Researcher: How does an antibody grip a mostly helical surface where charged side chains lie among leucines and aromatic rings? The target is a type VI secretion system amidase immunity protein from Flavobacteriales.

Its sequence: MGIKMISTALCVFFSTIITAQTESVILKKYALHKCLSDNYKSADPSFISHDYSASYMFQIKNADYNKLNLLDKHIEETTSDYYKMGITENLEDSKANYIFWHCMDFYESKELNNYIRKLIGVTTKKKTSKK

The starting antibody Fv: VH: QVQLVQSGAEVKKPGSSVKVSCKASGGTFTNYYMHWVRQAPGQGLEWIGRINPYSGSTNYNQKFKGRATITADKSTSTAYMELSSLRSEDTAVYYCARAKTPYSLALHYWGQGTLVTVSS VL: QIQLTQSPSSLSASVGDRVTITCSASSSVVVVYWYQQKPGKAPKAWIYYTDDLESGVPSRFSGSGSGTDYTLTISSLQPEDFATYYCQQWDGLPGTFGGGTKVEIK

Folding the sequences together gives this model.
Amino acid sequence: MGIKMISTALCVFFSTIITAQTESVILKKYALHKCLSDNYKSADPSFISHDYSASYMFQIKNADYNKLNLLDKHIEETTSDYYKMGITENLEDSKANYIFWHCMDFYESKELNNYIRKLIGVTTKKKTSKK
Amino acid sequence: QVQLVQSGAEVKKPGSSVKVSCKASGGTFTNYYMHWVRQAPGQGLEWIGRINPYSGSTNYNQKFKGRATITADKSTSTAYMELSSLRSEDTAVYYCARAKTPYSLALHYWGQGTLVTVSS
Amino acid sequence: QIQLTQSPSSLSASVGDRVTITCSASSSVVVVYWYQQKPGKAPKAWIYYTDDLESGVPSRFSGSGSGTDYTLTISSLQPEDFATYYCQQWDGLPGTFGGGTKVEIK
């Protein structure tokens, strides 16, 4: 009965617990990925081009496209210049960025949490399929 | 402590231009959009536009596109708004304003306002 | 762009009264922000994300609403609440403000 046998059982148990996520957590992870993806397209596209986290969320959950569209707009308005923001005047690297820092702060922000809590309460199915 | 201090009141003739300054202190100037908002006498608030002071990237209310120019000087932590082809209806108090955090859209810090009077 | 219509445009009320100000959006938004402005002063951020009070805002203030209809409520009006209140949205660019509601204390 080695450490590996105990670790395998604990990993299976913890894996079952980890797969249960709330809509809020899923939408926050989506927002982080979009912040990174949008900003790295301008700074370092190879970093993000093979990250399928958004597709993973879609395949695991029945995403509400209307909520995702609203969230996309909010993320774009809030984070669209993050790839240019920071204290880069002291850097000699013309390709320097602070995207990871700003997107992580955005992910952890009370601002995003509050927006998502309100977004979850939006009834988006009433307006029909026209949009 | 974040403070926004604006240039003084101006009286202008129709057809001229005005350039209002907003000097920021007590924070990291380049981390925050600087917004410009005006208020005509006895009227409500109207958003003009914003600038990312690090990159110089701007967004304008379409109503002011072509007449408003927003710039920033990182070395002096100062933002500027220039409005050209002034009309009497441009008479207003002009405010600079900034969010509390770079992750918020609400405007928490405001300058004292700059009255621009356009009179013939 | 999204228009915000505030009602009433002005009101007078007595100290201790419950006051309700409405903000109606021309199309659905997710949140609004509220500002207080006193005469001769710049606006102050007052309520974030529909119902989150700014630090130092008295608990007699509250916000609520969703979709197109939002409210700011003062449960027991005080003399220092004399001001104009503005709502704002950022879900449709450009960000727009309501026309304001002036509160006078009688």

Modeller: It has to cover nonpolar surface while giving buried charges a partner. Every structure and outcome here is computed, and none is measured. H: and L: mark the binder's heavy and light chains, each numbered sequentially; target residues have no prefix.

Researcher: What do H:M34I, H:Y54S and L:L93F do together? H:Y54 rests against K84 and L:L93 against E77, while H:M34 has no stable target contact.

Modeller: The predicted effect is positive, and this mutant becomes the current lead. H:S54 hydrogen-bonds to the backbone of K84, and H:R50 to that of E77. L:F93 only grazes E77, and H:I34 makes no lasting contact. The new bonds may help, but no single mutation can be credited.

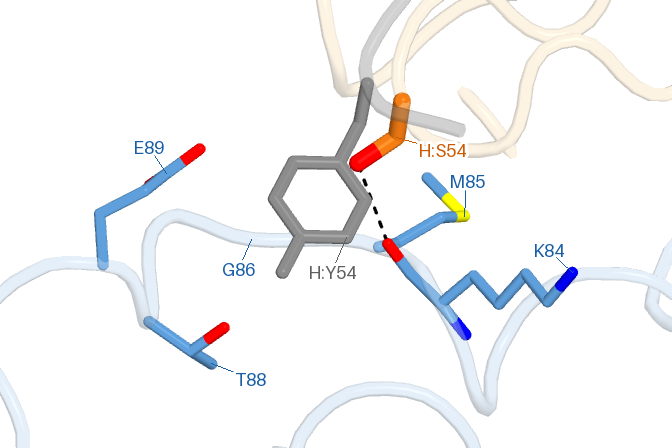
H:Y54S near K84 and M85, with the old side chain gray, the new one orange and target residues blue. Each close-up shows one of several predicted models, with close polar atoms joined by dashes; some don't hold up in repeat predictions, and the text doesn't count them.

Researcher: L:V30 nestles among L70, Y115, K118 and L119. What about L:V30F?

Modeller: Predicted affinity is far lower, and no reliable pose emerges. Valine probably fills this largely nonpolar niche already, leaving no room for a ring.

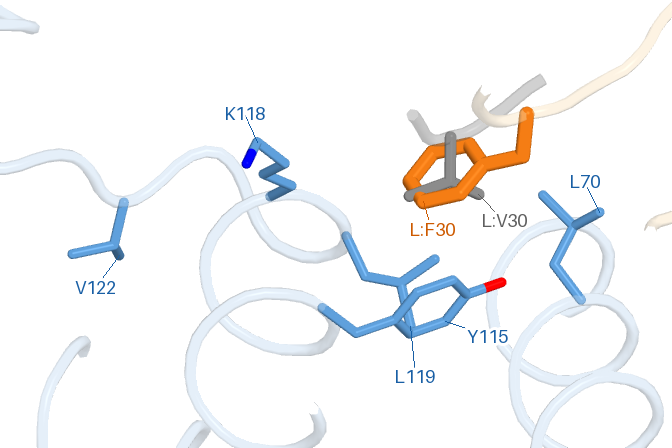
L:V30F beside L70, Y115, K118 and L119.

Researcher: Its neighbour L:V31 lies against Y115 and K118. How does L:V31D fare?

Modeller: It comes out far behind in the prediction, with no dependable placement. The cost of stripping water from a carboxylate beside Y115 may be responsible.

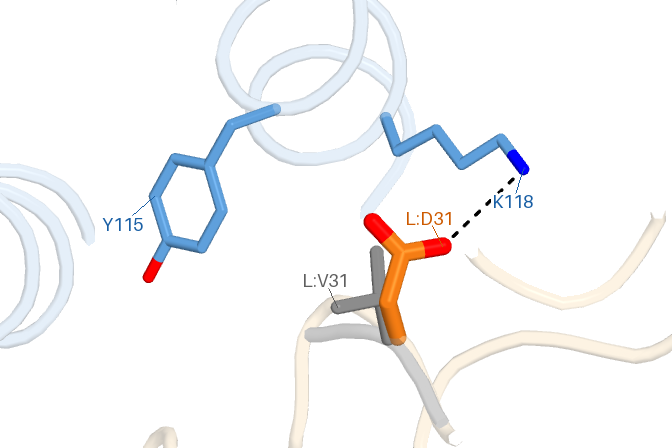
L:V31D with Y115 and K118.

Researcher: And H:H108A, where the histidine has no lasting target contact?

Modeller: The prediction is essentially unchanged, so the current lead stays. Alanine makes no contact either, though L:F93 settles against E77. The histidine seems to contribute little.

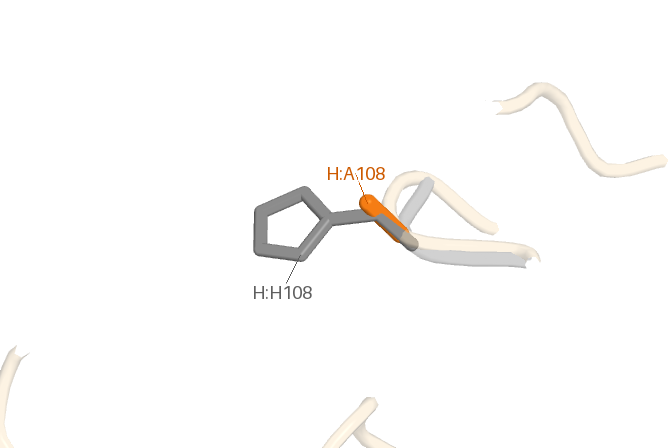
H:H108A, with no target residue close enough to draw.

Researcher: Suppose H:S54Y, L:V30Y and L:V31I come together. The serine bonds to the K84 backbone, and both valines touch Y115 and K118.

Modeller: That mutant is predicted to bind far more weakly, and its pose is uncertain. Another ring at L:30 is my suspect, given L:V30F, but the other mutations may contribute.

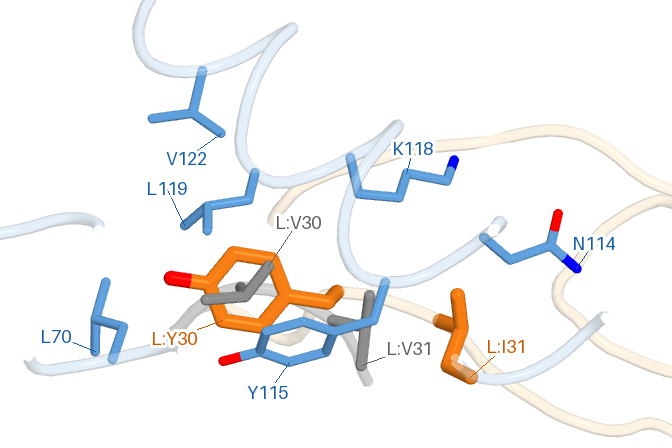
L:V30Y and L:V31I near L70, Y115, K118 and L119.

Researcher: H:N31 leans on M85. What does H:N31I do?

Modeller: Predicted affinity is about level, and the mutation is not kept. Isoleucine also leans on M85, and H:S104 meets E111. Extra hydrophobicity here apparently adds little.

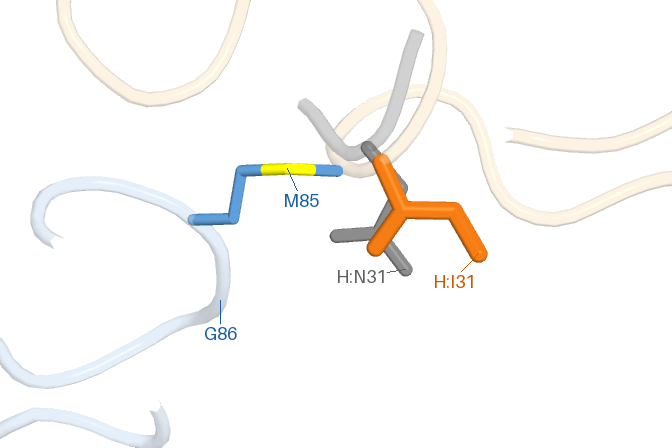
H:N31I beside M85 and G86.

Researcher: H:Y103 hydrogen-bonds to D105 and lies against it, F106, S109 and E111. What happens with H:Y103G?

Modeller: The predicted effect is strongly negative, with no trustworthy pose. Glycine removes both ring and hydroxyl and may loosen the loop, which suggests that this tyrosine is an anchor.

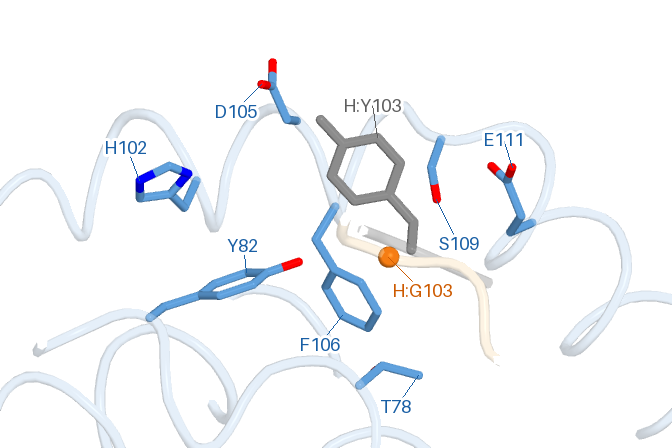
H:Y103G among Y82, D105, F106, S109 and E111.

Researcher: L:D51 forms a salt bridge with K118. How about L:D51E?

Modeller: It is expected to hurt. Glutamate keeps the bridge and presses against K118, while H:S55 and H:S57 gain hydrogen bonds to D81. Those contacts don't explain the loss; perhaps the longer side chain costs more to hold still.

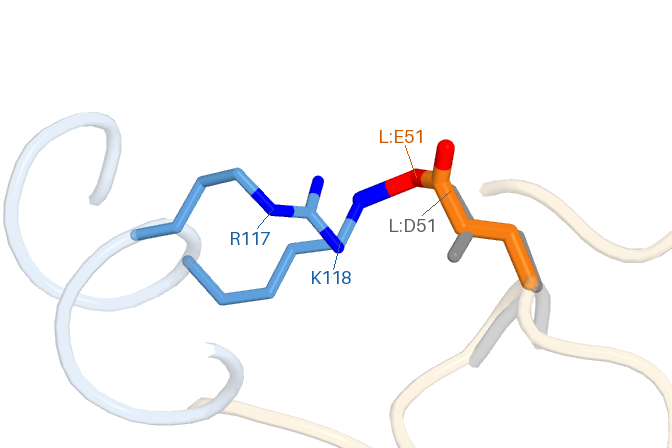
L:D51E near R117 and K118.

Researcher: Take H:S104N, L:V30Y and L:Y49S together. H:S104 brushes E111, L:V30 occupies its niche, and L:Y49 covers E111 and N114.

Modeller: Predicted affinity is much lower, and the binder cannot be placed with confidence. This again fits crowding at L:30, although the three effects can't be separated.

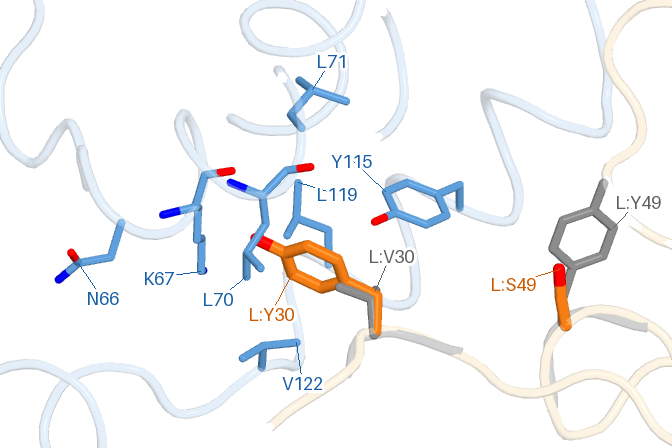
L:V30Y and L:Y49S laid onto the current lead's pose, with L70, Y115 and L119.

Researcher: What about H:S54Y, H:A99T and L:D91Y? H:S54 bonds to the K84 backbone, H:A99 has no stable contact, and L:D91 touches and hydrogen-bonds to Y115.

Modeller: This mutant comes out behind in the prediction. H:Y54 spans K84, M85 and G86, H:T99 stays uninvolved, and L:Y91 meets L70 and K73. Losing the bond to Y115 may outweigh gains elsewhere, such as a salt bridge from L:D52 to K110, but no mutation is isolated.

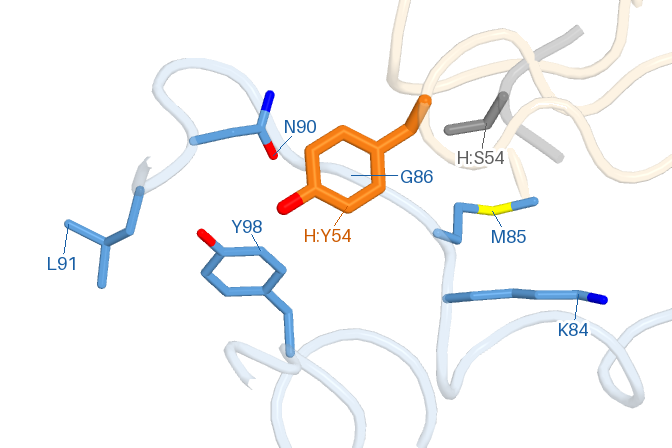
H:S54Y beside K84, M85 and G86.

Researcher: Back at H:N31, which touches M85, what does H:N31S give?

Modeller: It is predicted to bind more tightly and becomes the current lead. H:S31 has no stable contact, but H:S54 now meets M85, and H:S55 touches and hydrogen-bonds to D81. H:Y33 loses its packing against D81, and the backbone bonds between H:S54 and K84 and between H:P102 and Y82 disappear. A smaller residue may let the neighbouring loop settle differently, as isoleucine would not.

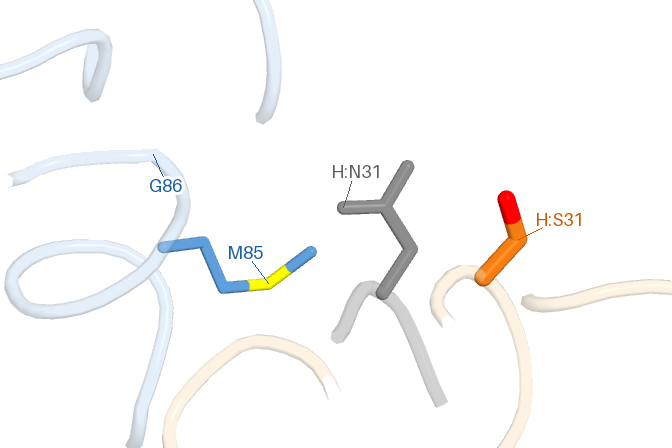
H:N31S with M85 and G86.

Researcher: H:F29 makes no persistent contact with the target. What of H:F29S?

Modeller: Predicted affinity is higher, making this the current lead. Serine makes no contact either, but H:Y33 regains its packing against D81, while H:S54 eases off M85. The effect is presumably indirect, through loop shape.

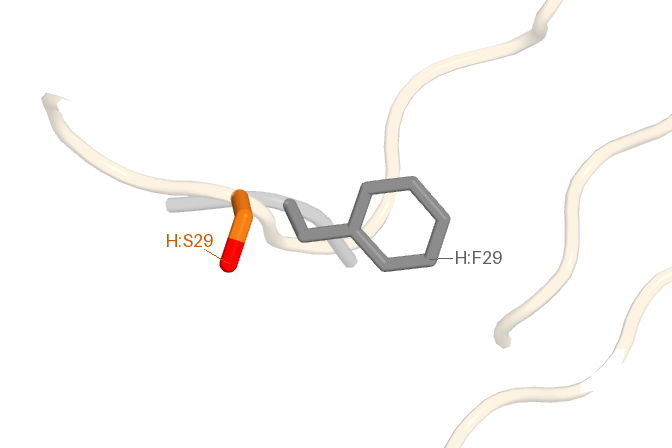
H:F29S, with no target residue within drawing range.

Researcher: Consider H:S54Y, H:P102S and H:L107F. H:S54 now skims K84, M85 and G86, H:P102 grazes T78, and H:L107 has no lasting contact.

Modeller: Together they are expected to hurt badly. H:Y54 rests on M85 and G86 and hydrogen-bonds to E89, H:S102 skims T78 and Y82, and H:F107 remains uninvolved. H:S55 and H:S57 lose their packing against D81. That loss, or the loss of proline's stiffness, could be responsible.

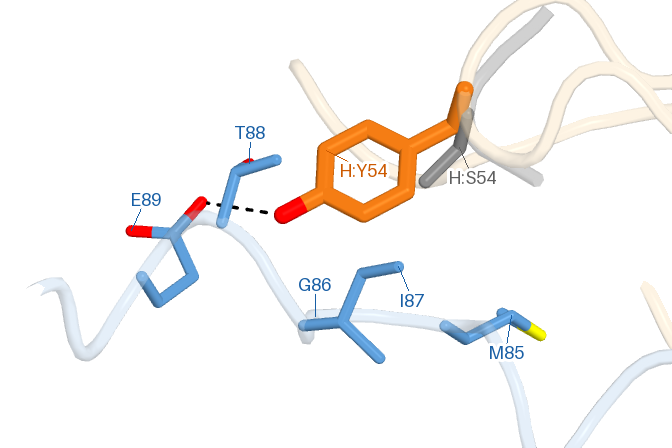
H:S54Y near M85, G86 and E89.

Researcher: And H:P53F, at another residue without a stable target contact?

Modeller: The predicted effect is negative. Phenylalanine finds no contact itself. D81 loses a hydrogen bond from H:N52 and packing from H:Y33 and H:S57, although gains include bonds from H:S57 to D81 and H:Y103 to D105. Proline probably helps shape the loop around D81.

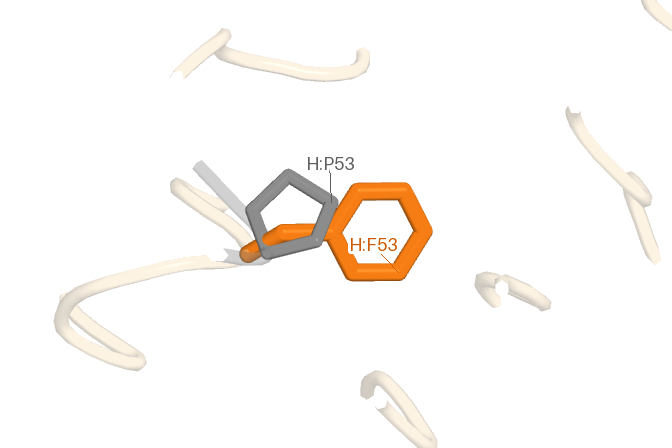
H:P53F, with no target residue near enough to show.

Researcher: How does L:V31D behave in the current lead, where the valine still lies against Y115 and K118?

Modeller: It is again predicted to bind far more weakly. Aspartate forms a salt bridge with K118, and L:Y49 gains a backbone hydrogen bond with that lysine, but both L:31 and L:D91 stop packing against Y115. Covering that ring seems to matter more than adding a charge pair.

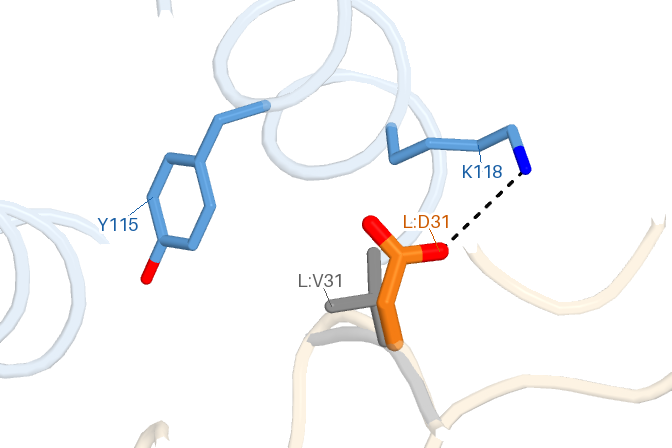
L:V31D next to Y115 and K118.

Researcher: H:S57 sits against D81. What does H:S57K do?

Modeller: Predicted affinity is lower. Lysine touches D81 and hydrogen-bonds to S80, while H:N52 gains packing against D81 and H:Y103 a bond to D105. No salt bridge appears, so the new charge may not repay the cost of partial burial.

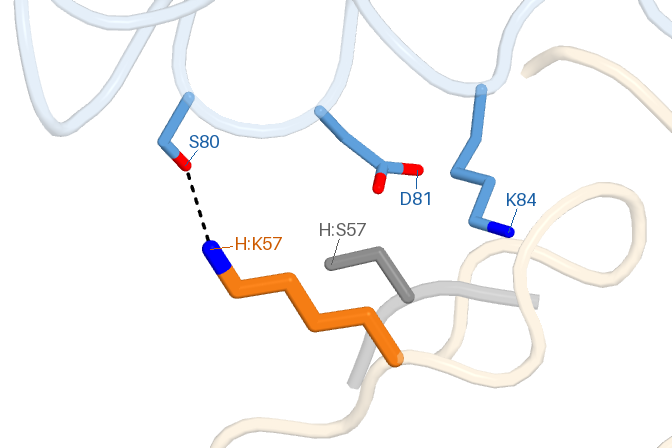
H:S57K near S80, D81 and K84.

Researcher: H:L105 rests on E77. What about H:L105Y?

Modeller: It roughly ties in the prediction and is not kept. Tyrosine reaches H74 and hydrogen-bonds to the backbones of E77 and T78 and to the T78 side chain. These bonds may merely replace ones to water.

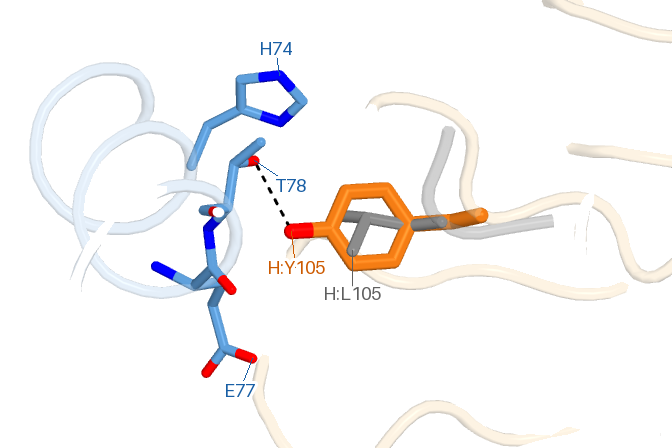
H:L105Y with H74, E77 and T78.

Researcher: Which design comes out best overall?

Modeller: The one carrying H:F29S, H:N31S, H:M34I, H:Y54S and L:L93F. It is far ahead of the start in the prediction, with moderate confidence in its modelled interface.

Its sequence: VH: QVQLVQSGAEVKKPGSSVKVSCKASGGTSTSYYIHWVRQAPGQGLEWIGRINPSSGSTNYNQKFKGRATITADKSTSTAYMELSSLRSEDTAVYYCARAKTPYSLALHYWGQGTLVTVSS VL: QIQLTQSPSSLSASVGDRVTITCSASSSVVVVYWYQQKPGKAPKAWIYYTDDLESGVPSRFSGSGSGTDYTLTISSLQPEDFATYYCQQWDGFPGTFGGGTKVEIK

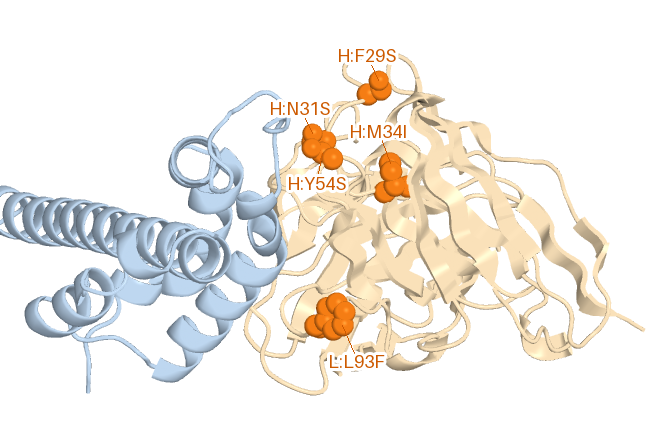
The whole final complex, with the target pale blue, the binder pale orange and mutated side chains as orange spheres.

Researcher: So what does this target want from a binder?

Modeller: The predictions favor compact nonpolar residues at L:30 and L:31 against Y115 and K118, tyrosine at H:103 against F106 and its neighbours, and aspartate over glutamate at L:51 for K118. In the model, H:Y33, H:N52 and H:S55 hydrogen-bond to D81, H:R50 pairs with E77, H:T101 and L:Y49 meet E111, and L:D91 bonds to Y115, though none of these is varied alone.

They also favor serine at H:29, H:31 and H:57, proline at H:53 and, less certainly, serine at H:54, which only changes alongside other positions. They argue against a ring at L:30, an acid at L:31, lysine at H:57 and glycine at H:103. Extra hydrogen bonds or salt bridges alone do not reliably raise predicted affinity here.